The binder covers a patch of a Bacteroidales redoxin domain protein where loops run between helices and strands. This target surface offers a tryptophan, a few aliphatic side chains, several charged ones, and loop backbone available for hydrogen bonding. The structures and binding outcomes described here all come from computation, not from measurement.

Target sequence: MKEETDNRDTGFIVAVGDPAPDFQIHYQDGNTQSLKSLRGKVVLIQFAASWCKVCQDIMPLMEREFNLRYKSHPDFTLFAVCRGQTPEEVQQFAEKVKVTYPLTLDEDESIFRLYALAKAGVTRNVLIDKDGKIVYLTRLYNEQEFAQLNKTIDSLLQP

Starting minibinder, 68 residues: QRRRELENRVYLEMEILGDPMDAREQKRKQEYIDELIKQGNPEFYRRIEENEDDIREALKEIFRELDQ

Computed backbone of the complex, before any changes:
Amino acid sequence: MKEETDNRDTGFIVAVGDPAPDFQIHYQDGNTQSLKSLRGKVVLIQFAASWCKVCQDIMPLMEREFNLRYKSHPDFTLFAVCRGQTPEEVQQFAEKVKVTYPLTLDEDESIFRLYALAKAGVTRNVLIDKDGKIVYLTRLYNEQEFAQLNKTIDSLLQP
Amino acid sequence: QRRRELENRVYLEMEILGDPMDAREQKRKQEYIDELIKQGNPEFYRRIEENEDDIREALKEIFRELDQ
Repeated sequence: MKEETDNRDTGFIVAVGDPAPDFQIHYQDGNTQSLKSLRGKVVLIQFAASWCKVCQDIMPLMEREFNLRYKSHPDFTLFAVCRGQTPEEVQQFAEKVKVTYPLTLDEDESIFRLYALAKAGVTRNVLIDKDGKIVYLTRLYNEQEFAQLNKTIDSLLQP
Repeated sequence: QRRRELENRVYLEMEILGDPMDAREQKRKQEYIDELIKQGNPEFYRRIEENEDDIREALKEIFRELDQ
């Protein structure tokens, strides 16, 4: 059934309730780990790119309302996946935006394409629970949705 | 300033337009708009200001011209 209203948001090829597609997270220092290795943690993924002005405008909010807010919680992690960019472009991007959560590599867009169509806009967040299930999706910025994102993370982090 | 607010709306509409574009095309068009804004290009601002009701269509026209 493809006529649901959440298709209009969209370009996502995943839905709330789906297991999050696994991938190797590529950190700028060369280290990698699988998304699956983060089971037990609530994971927030931001899809971004240095050329995406809307992404950049959201990043201070991501730093304040998610990264710093949950910094002390051992079961929360946030990272950005930088779609279609070289390591050098991502390094320059990190210097520009000055957030303290990792900006990770997706040079060939293979990670982005697990979550969204190749011809989809980049500004997206995916919230994944401790069991690896997608529990919330955002496209662009919407204040009510980001407030719901906080409430959902709060709920998921309770014992 | 009013012009800064209009620029933010342009960037939002570009992100919406990105849904029918691959990443290379999105990057190229973003960079073109960034350059017009950096220049203070008077024709760009005239087009956007005159079309505040439908910035998305104004952008489509600008991109059609760029792609020629």

The binder meets the target with its first two helices and the loop between them. Each trial edits the current lead, meaning the best design so far.

## Trial 1: A23S+D34W

Q: Is A23S+D34W predicted to improve on the starting design?

A: Yes, an improvement, and it becomes the current lead. In the binder's second helix, Ala23 rests against target Arg83, whereas Ser23 adds a hydroxyl and hydrogen bonds to target Glu109. Binder Asp34 has no steady contact, while the larger Trp34 reaches target Lys53. Either edit could supply the gain.

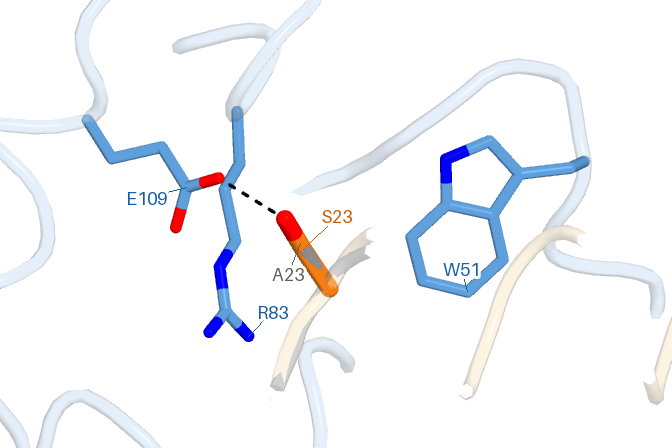
A23S near target Trp51, Arg83 and Glu109, with the old side chain gray, the new one orange and target residues blue. Only one of the repeated predictions is pictured each time, with dashes for its possible hydrogen bonds; the text counts only contacts that most of the models share.

## Trial 2: L12K+E31W

Q: True or false: L12K+E31W strengthens predicted binding.

A: False; predicted binding gets weaker, and the edits are dropped. In the binder's first helix, Leu12 grazes target Val54 and Leu140, but Lys12 grazes only Val54. In its second, Trp31 lies against target Trp51, as Glu31 does. Binder Gly18 and Met21 even gain backbone hydrogen bonds, so the contacts offer no clear explanation.

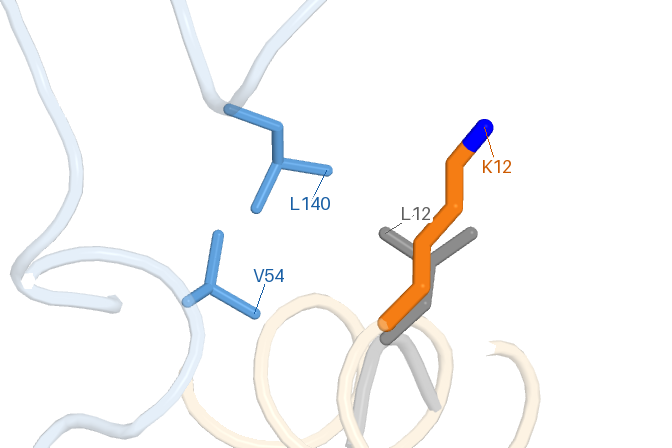
L12K near target Val54 and Leu140.

## Trial 3: E15F

Q: True or false: relative to the current lead, E15F is expected to favor binding.

A: False; it is expected to disfavor binding strongly. Glu15, in the binder's first helix, forms a salt bridge with target Arg139 and hydrogen bonds to the side chain and backbone of target Thr123. A phenyl ring can do neither, which likely explains why the variant cannot be placed reliably on the target.

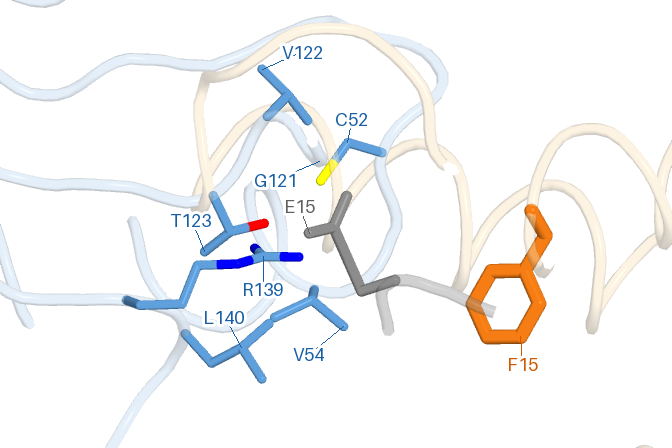
E15F laid onto the earlier design's pose, near target Val54, Thr123 and Arg139.

## Trial 4: E15N+S23D

Q: Does E15N+S23D come out ahead of the current lead in the predictions?

A: No, a large step backward, with no dependable bound arrangement. Binder Asn15 is polar, but shorter than glutamate and uncharged. Binder Asp23 would put a negative charge near target Glu109, the serine's partner. Both edits plausibly hurt.

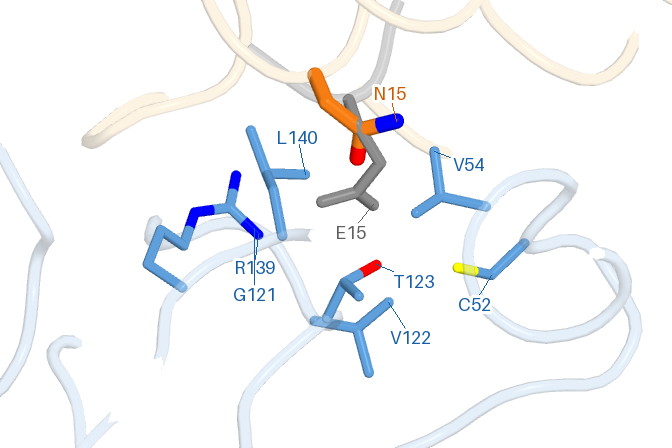
E15N near target Val122, Thr123 and Arg139.

## Trial 5: Q1N+P20G

Q: True or false: Q1N+P20G strengthens modelled binding.

A: True, modelled binding improves greatly, and both edits join the current lead. In the binder's connecting loop, Pro20 only brushes target Lys119, while Gly20 makes a backbone-to-backbone hydrogen bond with it. Glycine has the flexibility and backbone NH that proline lacks. Binder position 1 has no steady contact before or after, so P20G is the likelier cause, though it is not tested alone.

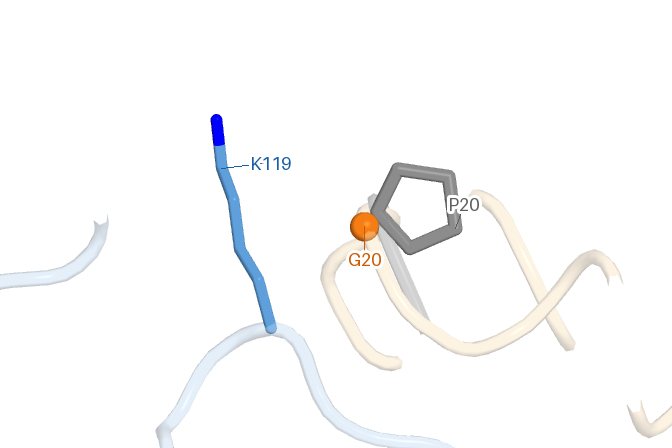
P20G beside target Lys119.

## Trial 6: M14A

Q: True or false: compared with the current lead, M14A is predicted to favor binding.

A: True, and the edit is carried forward. Neither Met14 nor Ala14, in the binder's first helix, touches the target steadily. Binder Ser23 gains contact with target Arg83, which may reflect a subtle shift in fit, but no direct contact explains the gain.

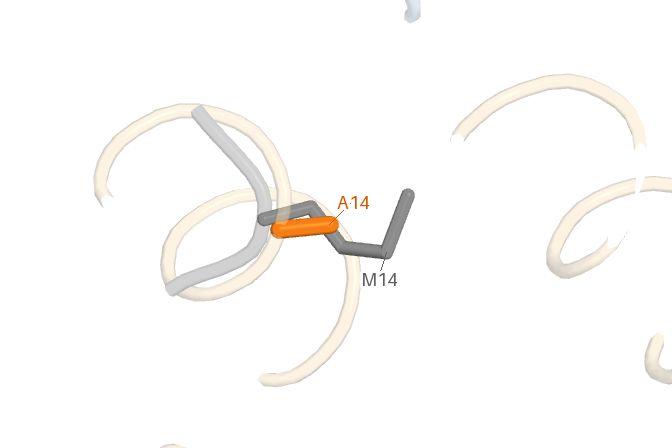
M14A, with no target residue close enough to draw.

## Trial 7: I16T+G18D

Q: Is I16T+G18D a predicted improvement on the current lead?

A: No, a long step backward, and its position on the target is uncertain. In the current lead's first helix, Ile16 sits against target Leu140, and Gly18 skims target Lys119, Ala120 and Gly121. Threonine offers less hydrophobic surface, and aspartate may crowd that target loop. Their effects cannot be separated here.

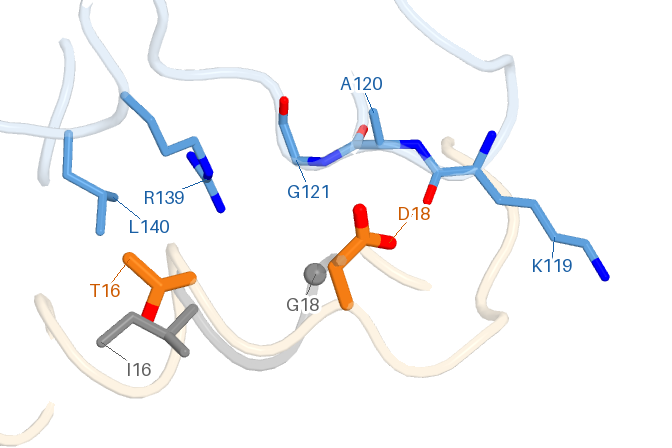
I16T+G18D laid onto the earlier design's pose, near target Lys119, Gly121 and Leu140.

## Trial 8: S23N

Q: True or false: S23N strengthens computed binding.

A: False; computed binding is essentially unchanged, so serine stays. Binder Ser23 hydrogen bonds to target Glu109, whereas Asn23 bonds to target Arg83 and touches both. One polar link seems to substitute for the other.

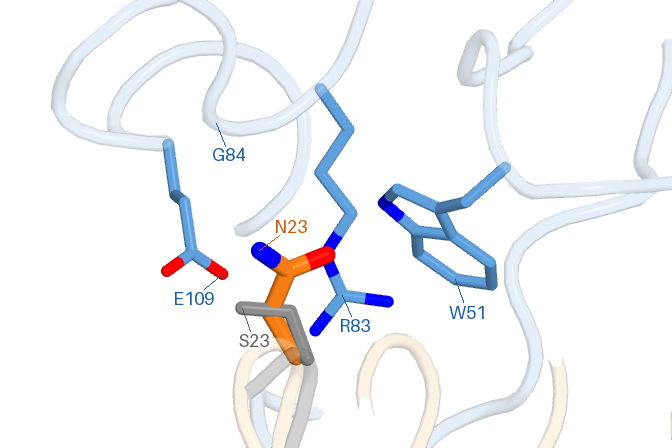
S23N near target Arg83 and Glu109.

## Trial 9: I16A+M21G

Q: True or false: relative to the current lead, I16A+M21G is expected to favor binding.

A: False; it is expected to disfavor binding heavily. Binder Ala16 hardly reaches target Leu140, the isoleucine's partner, and Gly21 in the binder's loop loses methionine's light touch on target Ala120. Binder Asp19 also loses its hydrogen bond to target Gly121 and its salt bridge with target Arg124. Trimming both side chains may unsettle the whole turn.

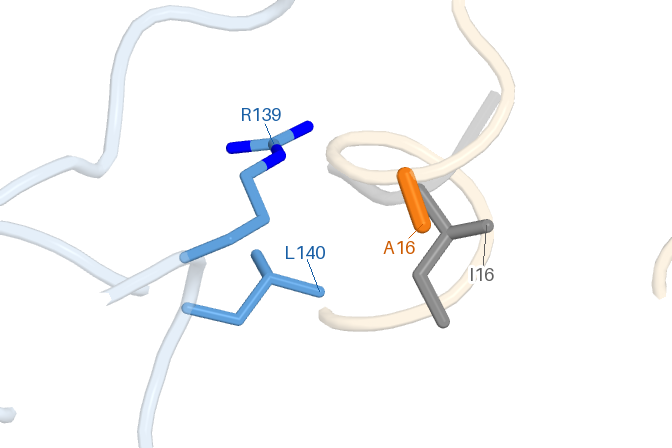
I16A near target Arg139 and Leu140.

## Trial 10: Y11Q+E15L

Q: Do the predictions put Y11Q+E15L above the current lead?

A: No, far below it, with no trustworthy model of the complex. The binder's first helix gives up both the Tyr11 ring, which leans on target Lys53, and the Glu15 carboxylate. Given E15F, losing the carboxylate may be enough, leaving the tyrosine's importance unknown.

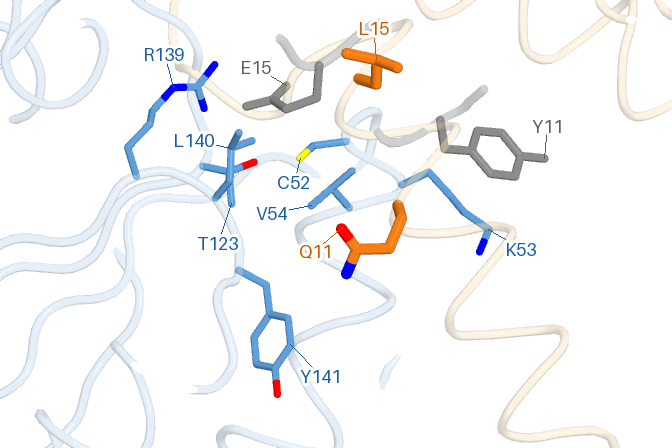
Y11Q+E15L laid onto the earlier design's pose, near target Lys53, Thr123 and Arg139.

## Trial 11: L12F+G18E

Q: True or false: L12F+G18E strengthens predicted binding.

A: False; predicted binding gets much weaker. Binder Phe12 keeps leucine's contact with target Leu140, but Glu18 brushes only Lys119 of the target loop. Binder Glu15, Asp19 and Ser23 lose contacts with target Val54, Arg124 and Arg83, respectively, although binder Gln26 gains a hydrogen bond to that last arginine. As in trial 7, an acidic side chain replacing Gly18 is a suspect, but an unproven one.

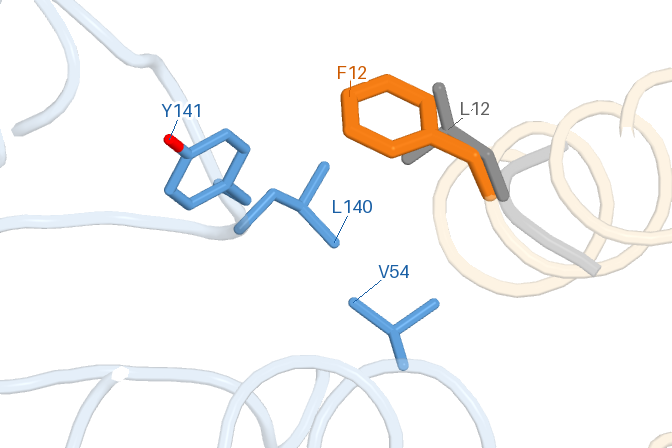
L12F near target Val54, Leu140 and Tyr141.

## Trial 12: L12R

Q: True or false: against the current lead, L12R is predicted to favor binding.

A: False; predicted binding is about the same, and leucine stays. Binder Arg12 still lies against target Leu140 and adds a hydrogen bond to the backbone of target Tyr141, while binder Ser23 loses touch with target Arg83. An extra hydrogen bond need not bring a net gain.

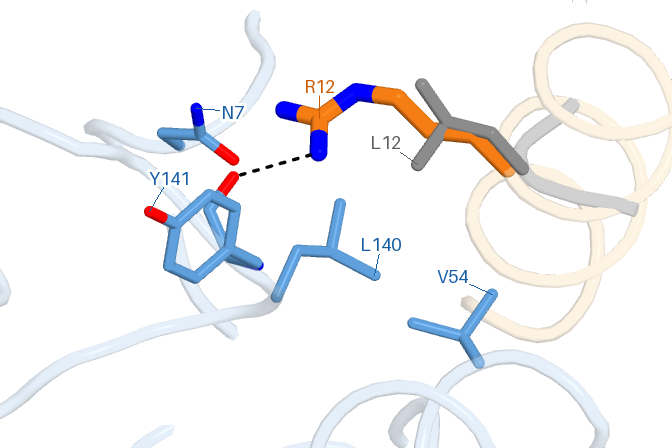
L12R near target Leu140 and Tyr141.

## Trial 13: E15M

Q: Is E15M expected to improve on the current lead?

A: No, a major step backward, and no reliable binding position emerges. Methionine roughly matches the reach of binder Glu15, but cannot reproduce its salt bridge with target Arg139 or its hydrogen bonds to target Val122 and Thr123. Filling the space is apparently not enough.

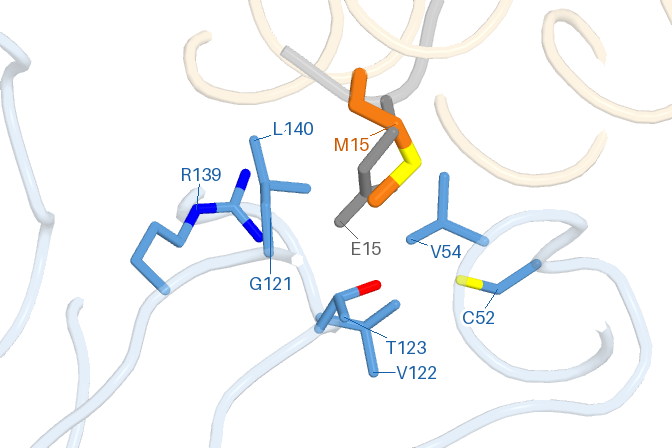
E15M near target Val122, Thr123 and Arg139.

## Trial 14: Q26L

Q: True or false: Q26L strengthens modelled binding.

A: False; modelled binding gets far weaker. Gln26, in the binder's second helix, rests on target Trp51 and hydrogen bonds to the backbone of target Ala120 and Val122. Leu26 keeps only the tryptophan contact, and binder Ser23 slips off target Arg83. The amide's bonds to the target loop probably matter most.

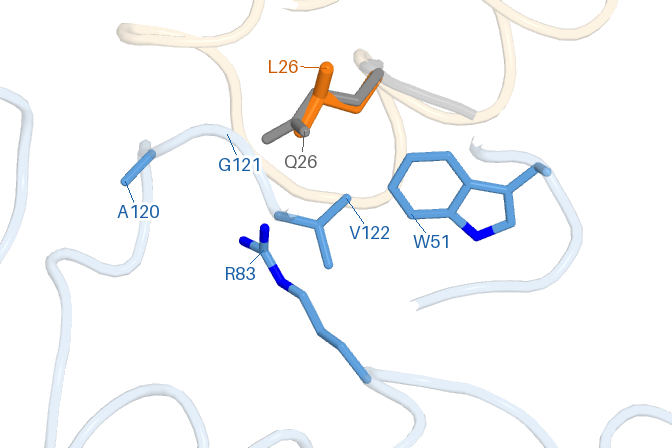
Q26L near target Trp51, Ala120 and Val122.

## Trial 15: E31V

Q: True or false: relative to the current lead, E31V favors computed binding.

A: False; computed binding is largely unaffected, so glutamate stays. Binder Glu31 lies against target Trp51, which the shorter Val31 scarcely reaches, while binder Lys27 gains a salt bridge with target Glu89. These changes may cancel, or both may be minor.

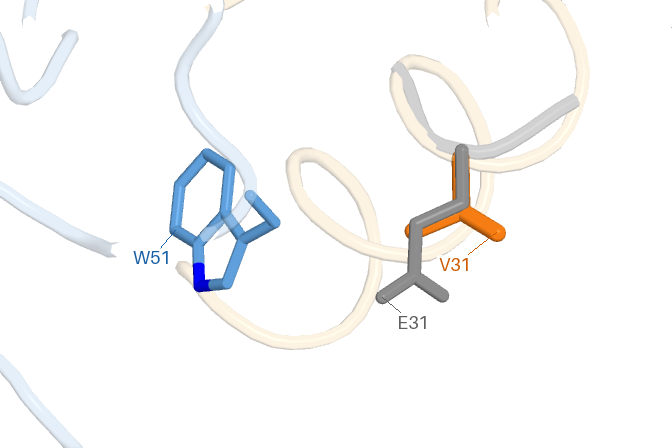
E31V beside target Trp51.

## Trial 16: M21E+K27R

Q: Is M21E+K27R predicted to beat the current lead?

A: No, a step backward. Arg27, in the binder's second helix, keeps lysine's contact with target Trp51 and adds a salt bridge with target Glu89. Binder Glu21, however, loses methionine's faint contacts with target Ala118 and Ala120. Elsewhere, binder Gln26 gains a hydrogen bond, but losses include binder Glu15's backbone bond to target Arg139 and binder Asp19's salt bridge with target Arg124. The losses seem to outweigh the gains, whichever edit causes them.

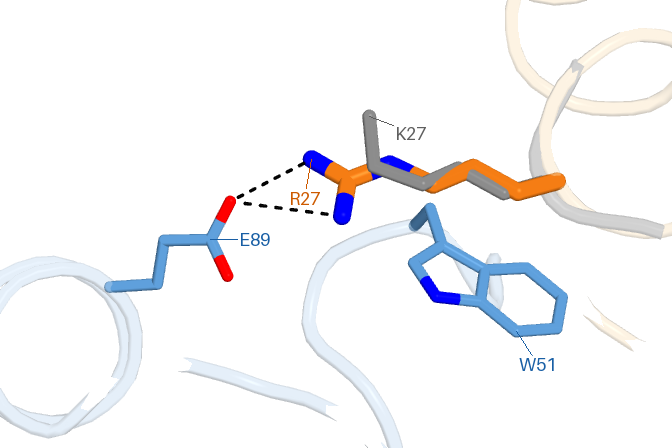
K27R near target Trp51 and Glu89.

## Trial 17: E15D+K27D

Q: True or false: E15D+K27D strengthens predicted binding.

A: False; predicted binding weakens sharply, and the variant's placement is unresolved. Binder Asp15 keeps the charge but is one carbon shorter, perhaps too short to span target Thr123 and Arg139. Binder Asp27 could also be repelled by target Glu89, so length alone cannot be blamed.

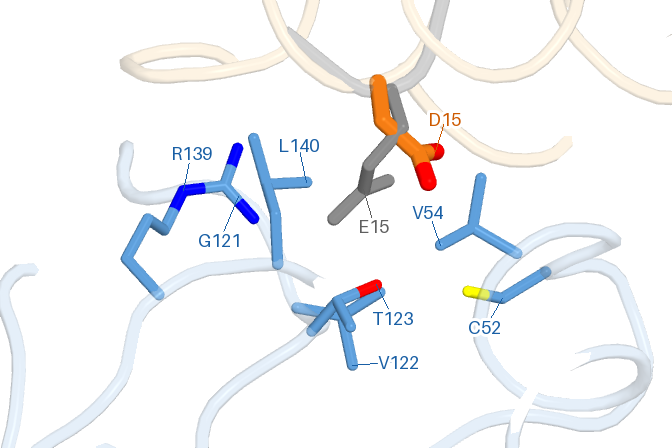
E15D laid onto the earlier design's pose, near target Val122, Thr123 and Arg139.

## The overall best design

The best design comes from trial 6 and carries Q1N+M14A+P20G+A23S+D34W. It is predicted to bind far better than the start, and its interface is modelled with confidence.

Final sequence: NRRRELENRVYLEAEILGDGMDSREQKRKQEYIWELIKQGNPEFYRRIEENEDDIREALKEIFRELDQ

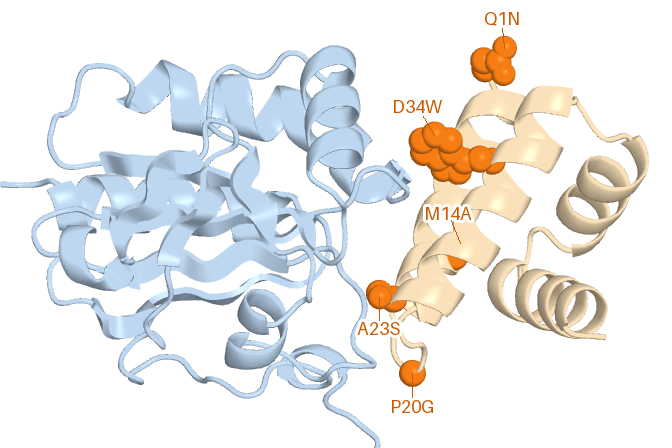
The final complex, with the target pale blue, the binder pale orange and side chains that differ from the start as orange spheres.

## What this target wants

The predictions favor a binder that hydrogen bonds to the target loop from Lys119 to Thr123 and pairs acids with the nearby arginines. The clearest needs are glutamate at binder position 15, for target Thr123 and Arg139, and glutamine at 26, for the loop's backbone. Every hydrophobic replacement tried at these two positions is very costly.

Paired edits suggest keeping the binder's glycines at 18 and 20, Met21 beside them, and hydrophobic Ile16 against target Leu140. Binder Asp19 is never edited, but each variant seen to lose its salt bridge with target Arg124 fares worse.

Further out on the binder, the predictions favor alanine over methionine at 14, a small polar residue at 23 and, tentatively, tryptophan at 34 against target Trp51, Lys53 and Gln56. Binder positions 12 and 31 tolerate arginine and valine, respectively, without gain. Avoid trading the central hydrogen bonds and salt bridges for new contacts at the edge.